# Design review: a nanobody against small nuclear ribonucleoprotein E

The site on small nuclear ribonucleoprotein E from Bdelloidea poses a mixed chemical problem. A helix and neighbouring strands present hydrophobic side chains beside acidic and basic ones, so a binder must cover a greasy surface while leaving nearby charges paired or solvated. All structures and outcomes here are computed predictions, with no experimental testing behind them.

Target sequence: MATRGPQTKVQKVMVQPINLIFRYLQNRSRIQVWLYEQSSTRIEGYIIGFDEYMNLVLDDAEEILIKKNQRKKIGRILLKGDNISLIQQVQTTGAQTK

Starting nanobody: QVQLVESGGRLVQTGGSLRLSCAASGDISSIEFMGWFRQAPGKEREFVAAISWSSGSTYYADSVAGRFTISRDNAKNTVALQMNSLKPEDTAIYYCAAVVMSWTGGRGLYWGQGTQVTVSS

Numbering is sequential along each chain and follows no antibody scheme. Each candidate is built from and compared with the reference, the best design so far, initially the starting nanobody.

## 1. Positions 50, 99 and 108

Ala50→Phe, Val99→Ile and Gly108→Val are together predicted to be strongly deleterious. In the reference, CDR2's Ala50 and CDR3's Val99 both touch target Phe22, while Gly108 pairs its backbone with target Ile48. The candidate has no reliable pose. All three changes add bulk, so crowding is plausible.

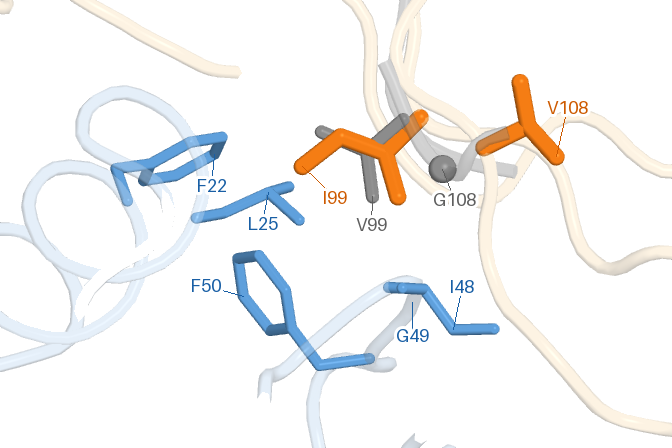
Val99→Ile and Gly108→Val are overlaid on the reference pose near target Phe22, Ile48 and Phe50, with old side chains gray, new ones orange and target residues blue. The close-ups each come from a single predicted structure, whose polar contacts are dashed; a bond that most other predictions lack is treated as absent in the text.

## 2. Position 33

Phe33→Glu in CDR1 is predicted to weaken binding greatly. The original ring rests against target Phe22, Phe50, Asp51 and Glu52, and the candidate cannot be placed with confidence. Glutamate probably both sacrifices hydrophobic packing and brings a negative charge against the acidic pair.

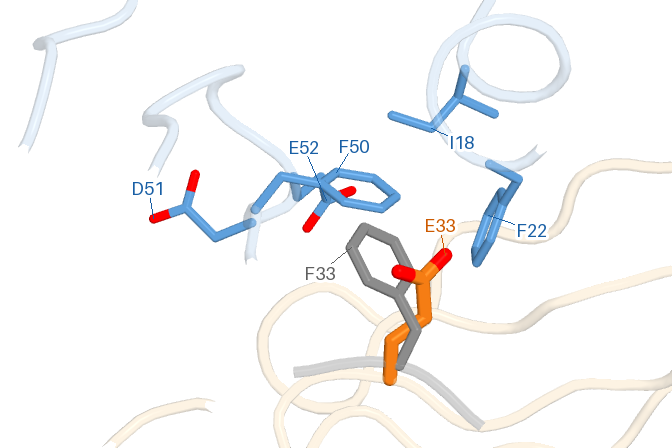
Phe33→Glu is overlaid on the reference pose beside target Phe22, Phe50, Asp51 and Glu52.

## 3. Position 31

Ile31→Leu is predicted to be neutral. Neither side chain at this CDR1 position touches the target consistently. Binder Ser54 gains a hydrogen bond to target Glu52 without evident benefit, and the change is not kept.

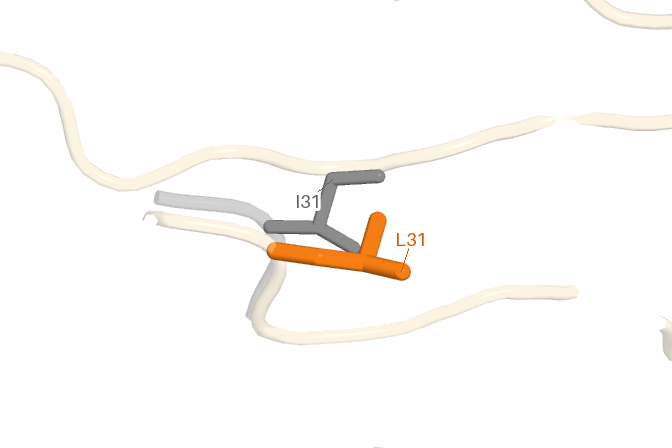
Ile31→Leu is shown with no target residue near enough to draw.

## 4. Positions 54, 55 and 109

Combining Ser54→Lys, Ser55→Gly and Leu109→Ile is predicted to be harmless. In CDR2, Lys54 finds no steady partner and position 55 loses its hydrogen bond to target Glu52. In CDR3, Ile109 keeps target Leu25 but leaves Gln26, and the backbone bond from Gly108 to target Ile48 disappears. The lost contacts seem dispensable in this combination, but the reference stays.

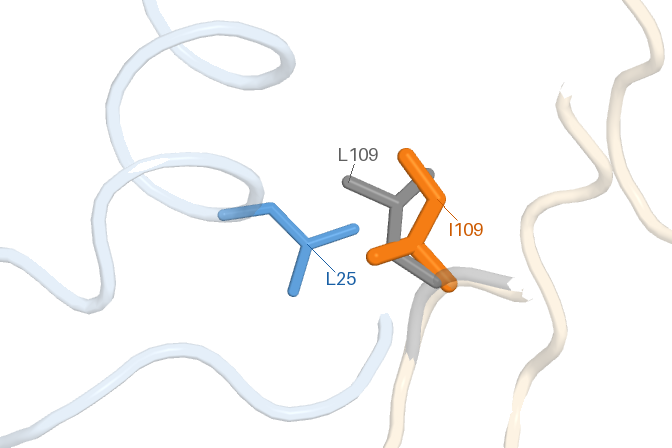
Leu109→Ile appears beside target Leu25, with the reference superposed on the new pose.

## 5. Positions 33, 55 and 103

With Phe33→Thr, Ser55→Asn and Trp103→Tyr, the nanobody is predicted to bind far worse. The reference's Trp103, in CDR3, covers target Val57, Arg76, Ile77 and Leu78. Making both this residue and Phe33 smaller and more polar may erode packing, although no dependable pose is available to check.

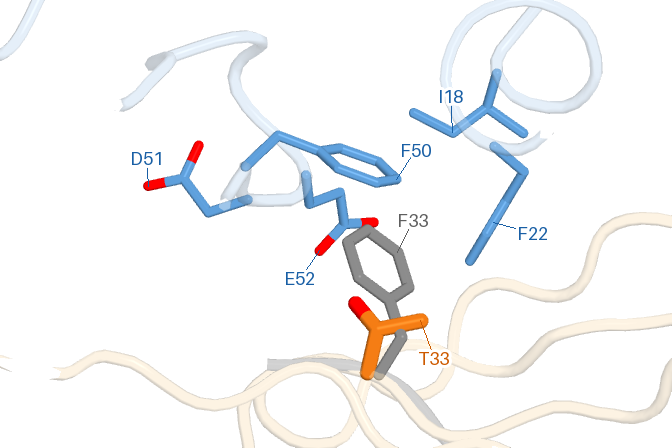
Phe33→Thr is overlaid on the reference pose near target Ile18, Phe22 and Phe50.

## 6. Position 109

Leu109→Arg is predicted to be harmful. Arginine still lies against target Leu25 and Gln26, and adds a hydrogen bond to the Leu25 backbone. However, it approaches target Arg28, and framework Arg45 loses its backbone bond to target Gln26. Charge repulsion may contribute to outweighing the new bond.

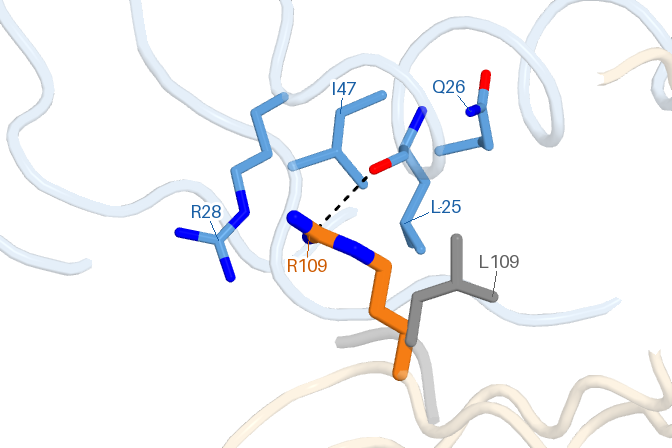
Leu109→Arg appears near target Leu25, Gln26 and Arg28, with the reference superposed.

## 7. Positions 33, 52, 59 and 109

Phe33→Trp, Ser52→Thr, Tyr59→Arg and Leu109→Asp are predicted to weaken binding. Trp33 additionally reaches target Ile18. Thr52 keeps its hydrogen bond to target Glu52, whereas Arg59 lacks the one tyrosine makes. Position 109 and framework Phe37 and Arg45 all lose target Gln26, and framework Phe47 leaves target Phe22. This loosening along the helix may outweigh a new salt bridge between binder Glu44 and target Arg23.

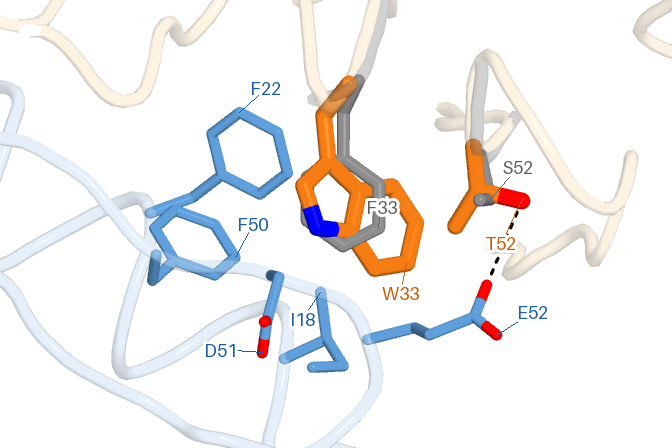
Phe33→Trp and Ser52→Thr appear near target Ile18, Phe22 and Glu52, with the reference superposed.

## 8. Positions 33, 52, 104 and 106

The candidate carrying Phe33→Leu, Ser52→Asp, Thr104→Ile and Gly106→Ser is predicted to bind much worse. No trustworthy pose emerges. Ser52 normally hydrogen-bonds to target Glu52, which aspartate could repel, and leucine may fit the Phe33 site poorly. CDR3 positions 104 and 106 only graze the target in the reference.

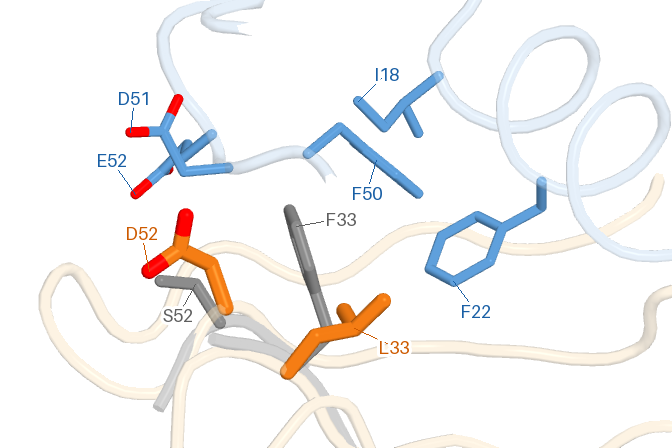
Phe33→Leu and Ser52→Asp are overlaid on the reference pose near target Phe22, Phe50 and Glu52.

## 9. Positions 32, 33, 55 and 101

Together, Glu32→Tyr, Phe33→Leu, Ser55→Gln and Met101→Ile are predicted to be very harmful. In the reference, Glu32 sits against target Asp51, and Met101 lies across the target strands at Phe50, Asn55 and Val57. Reshaping positions 33 and 101 could disturb packing around target Phe50, but the pose is too uncertain to assign a cause.

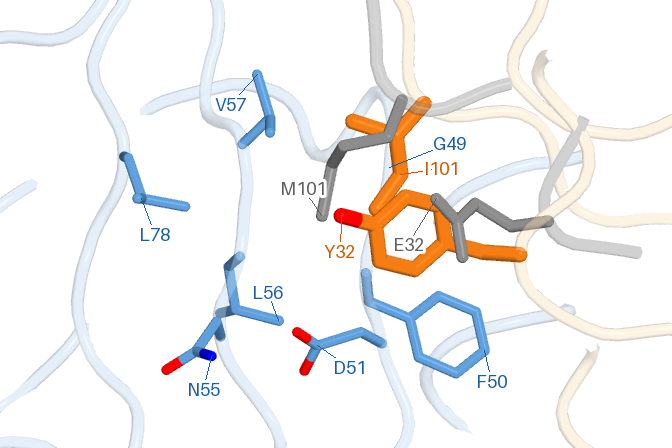
Met101→Ile and Glu32→Tyr are shown with target Phe50, Asp51, Asn55 and Val57.

## 10. Positions 99, 107 and 109

Val99→Phe, Arg107→Met and Leu109→Lys, all in CDR3, are predicted to be deleterious. Val99 nestles among target Phe22, Leu25 and Phe50, where a ring may not fit. Lysine puts charge at a position facing target Leu25, while Arg107 only brushes target Ile48. Without a reliable pose, their separate effects remain unclear.

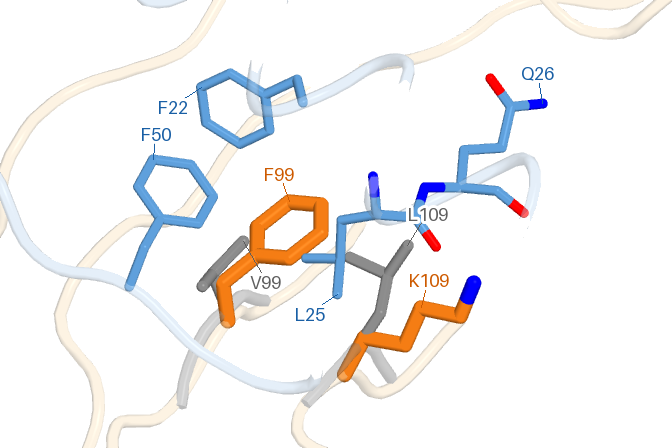
Val99→Phe and Leu109→Lys are overlaid on the reference pose near target Phe22, Leu25, Gln26 and Phe50.

## 11. Positions 50, 55 and 107

Introducing Ala50→Tyr, Ser55→Ile and Arg107→Ile is predicted to weaken binding sharply. As in candidate 1, a ring replaces the methyl group touching target Phe22, and the pose becomes uncertain. This suggests limited room at position 50, though neither candidate isolates it.

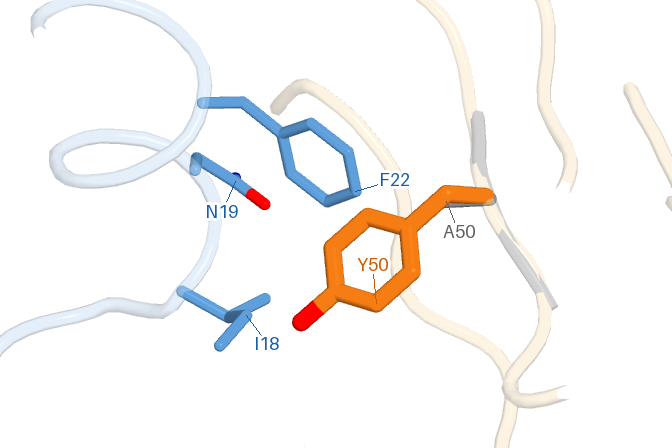
Ala50→Tyr is overlaid on the reference pose beside target Ile18, Asn19 and Phe22.

## 12. Positions 59, 100 and 109

With Tyr59→Met, Val100→Arg and Leu109→Phe, the candidate is predicted to bind worse. Met59 retains target Ile18 but has no hydroxyl for Glu52. Arg100 stays peripheral, and Phe109 keeps leucine's partners. Binder Arg45 and Gly108 lose their backbone bonds to target Gln26 and Ile48, respectively, perhaps because added bulk shifts the fit.

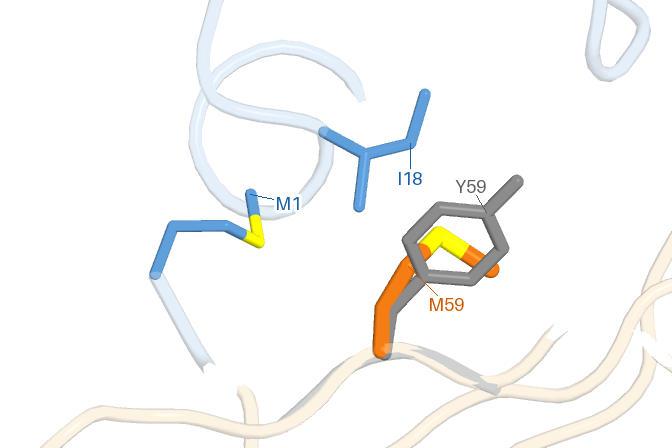
Tyr59→Met appears near target Met1 and Ile18, with the reference superposed.

## 13. Positions 55, 59, 106 and 109

Ser55→Ile, Tyr59→Ser, Gly106→Ala and Leu109→Phe are predicted to be highly deleterious. The CDR2 changes replace side chains that hydrogen-bond to target Glu52 and remove the ring covering target Ile18. Those losses may matter, but no convincing pose separates them from the CDR3 changes.

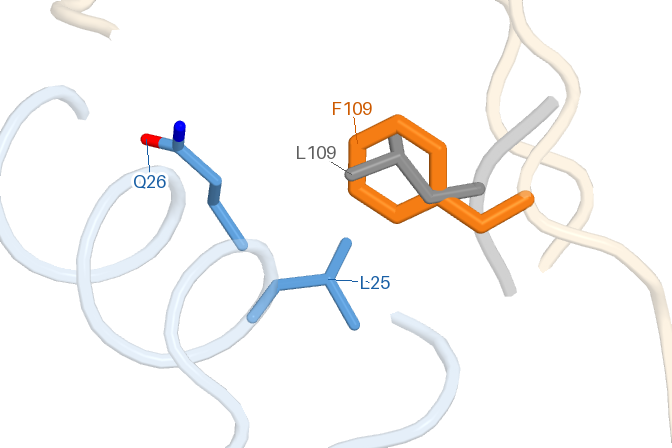
Leu109→Phe is overlaid on the reference pose beside target Leu25 and Gln26.

## 14. Positions 32, 33, 101 and 103

Together, Glu32→Arg, Phe33→Ile, Met101→Leu and Trp103→Val are predicted to strengthen binding. Arg32 replaces a like-charge approach to target Asp51 with a salt bridge. Ile33 keeps target Phe22, Phe50 and Asp51 while trading Glu52 for Ile18. Leu101 leaves target Gly49 and gains Leu56 and Leu78. The smaller Val103 retains target Val57 and Leu78, and binder Gly105 takes over the backbone bond to target Arg76.

Better charge matching and aliphatic fit plausibly contribute, though no single change can be credited. This candidate becomes the reference.

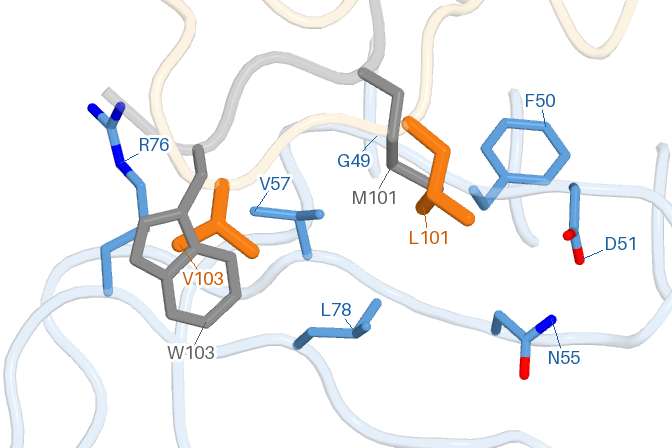
Met101→Leu and Trp103→Val are shown with target Phe50, Val57, Arg76 and Leu78.

## 15. Position 105

Gly105→Ser in CDR3 is predicted to be beneficial. The contacts do not explain why: serine only skims target Ile48 and Arg76, without glycine's backbone bond, and binder Arg32 loses its salt bridge to target Asp51. The change is carried forward.

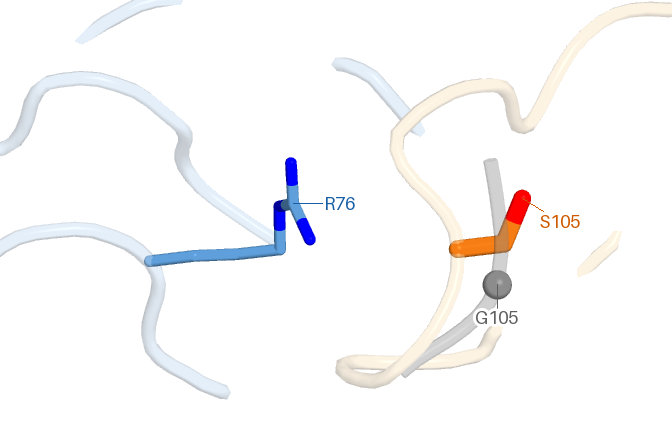
Gly105→Ser is shown beside target Arg76.

## 16. Position 105 again

Ser105→Asp is predicted to be neutral. Like serine, aspartate makes only glancing contact with target Ile48 and Arg76, and no salt bridge forms despite the opposite charges. The reference keeps Ser105.

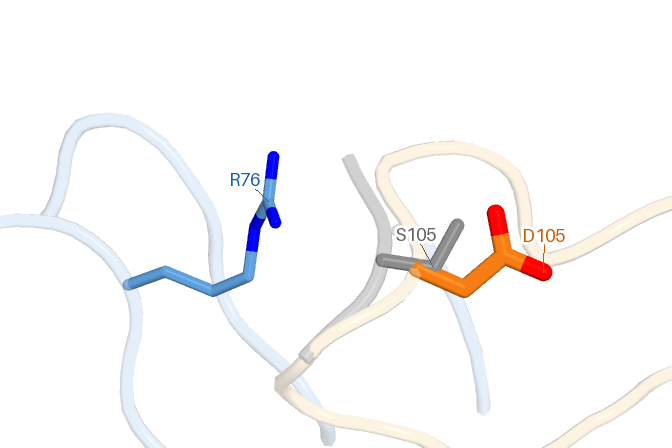
Ser105→Asp is shown beside target Arg76.

## 17. Positions 52, 100 and 104

Combining Ser52→Ala, Val100→Ile and Thr104→Ser is predicted to be helpful. Ala52 still rests against target Glu52 but gives up the hydrogen bond, while positions 100 and 104 remain marginal. The bond appears dispensable here, although the contacts leave the gain unexplained. All three changes enter the reference.

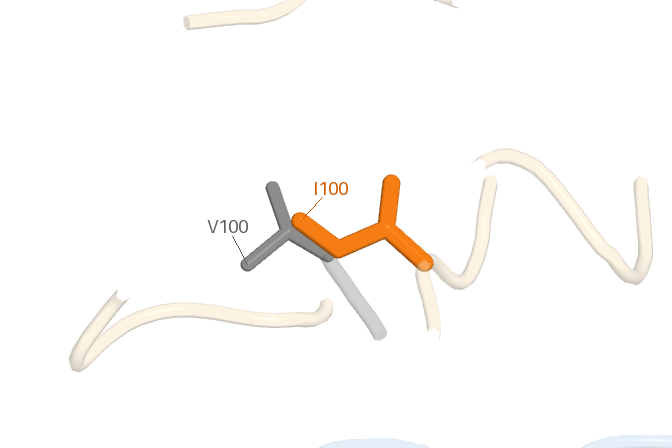
Val100→Ile is shown with no target residue near enough to draw.

## 18. Positions 33, 99 and 100

With Ile33→Tyr, Val99→Ala and Ile100→Thr, the nanobody is predicted to bind far worse. Several contacts appear, including Tyr33 against target Glu52 and a backbone bond from Thr100 to target Phe50. Yet Ala99 loses target Gly49, Leu101 loses target Leu56, and framework Phe37 and Phe47 lose target Gln26 and Phe22, respectively. The new contacts apparently cannot compensate for disturbed packing.

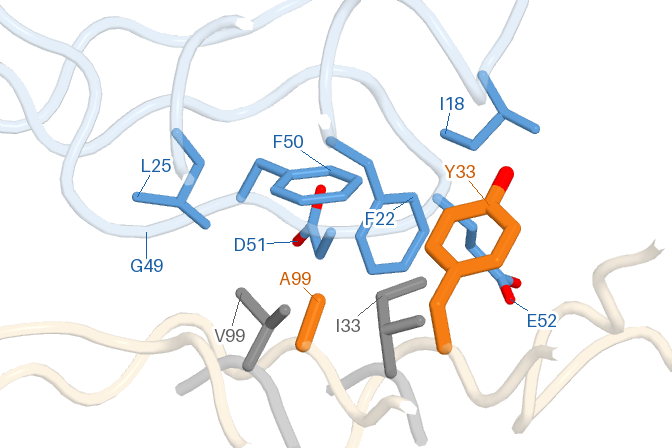
Ile33→Tyr and Val99→Ala are shown with target Phe22, Gly49, Phe50 and Glu52.

## 19. Positions 55, 58, 59 and 105

Ser55→Arg, Thr58→Ser, Tyr59→Trp and Ser105→Tyr are predicted to leave binding about the same. Arg55 exchanges hydrogen bonding with target Glu52 for bonding and packing with Tyr53. Trp59 keeps target Ile18 and adds Glu52, while position 58 has no steady partner. The backbone bond from position 105 to target Arg76, present again in this reference, survives. These exchanges appear to balance, and none is kept.

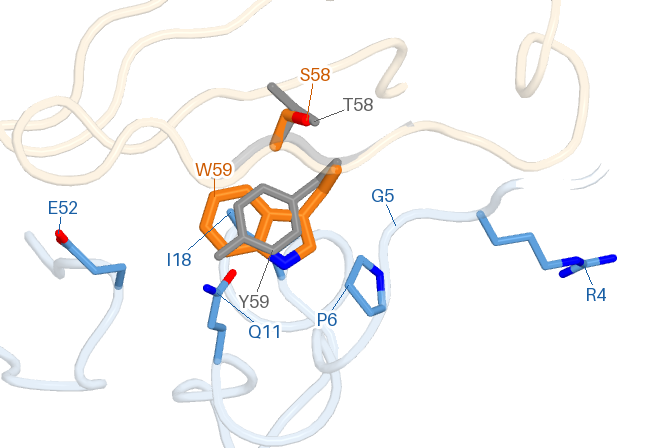
Tyr59→Trp and Thr58→Ser are shown with target residues including Ile18 and Glu52.

## The resulting design

Candidate 17 is the overall best and is predicted to bind far better than the start, with a confidently modelled interface. It carries Glu32→Arg, Phe33→Ile, Ser52→Ala, Val100→Ile, Met101→Leu, Trp103→Val, Thr104→Ser and Gly105→Ser.

Final sequence: QVQLVESGGRLVQTGGSLRLSCAASGDISSIRIMGWFRQAPGKEREFVAAIAWSSGSTYYADSVAGRFTISRDNAKNTVALQMNSLKPEDTAIYYCAAVILSVSSGRGLYWGQGTQVTVSS

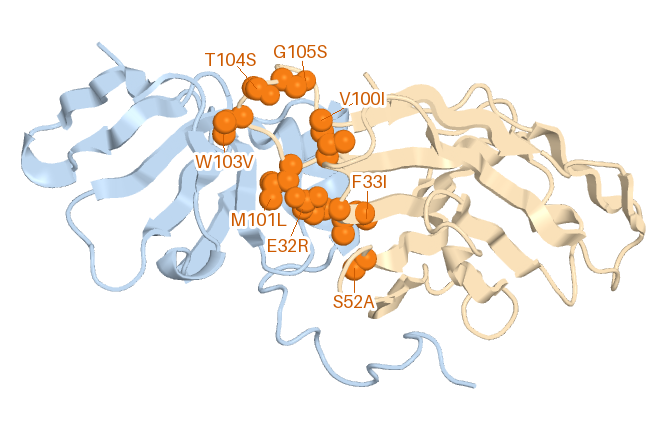
The final complex shows the target in pale blue and the binder in pale orange, with side chains that differ from the start as orange spheres.

## What this target wants

The predictions favor an aliphatic core on the binder: Ile33 and Val99 against target Phe22 and Phe50, Leu101 and Val103 over target Val57 and Leu78, and Leu109 beside target Leu25. Framework Phe37, Phe47 and Trp111, with CDR2's Tyr59, add aromatic cover along the target helix. Shape may matter at position 33, since both leucine candidates fare badly, though always alongside other changes.

At the rim, the favored design has arginine at position 32 beside target Asp51, although its salt bridge does not persist. Small Ala52 and Ser55 meet target Glu52, and the CDR3 backbone hydrogen-bonds to target Ile48 and Arg76. Position 105 does better with serine than glycine and tolerates other side chains.

Single changes argue against glutamate at binder position 33 and arginine at 109. Combined changes argue more tentatively against rings at 50 or 99 and an acid at 52. Overall, the predictions favor preserving hydrophobic fit over adding hydrogen bonds at its expense.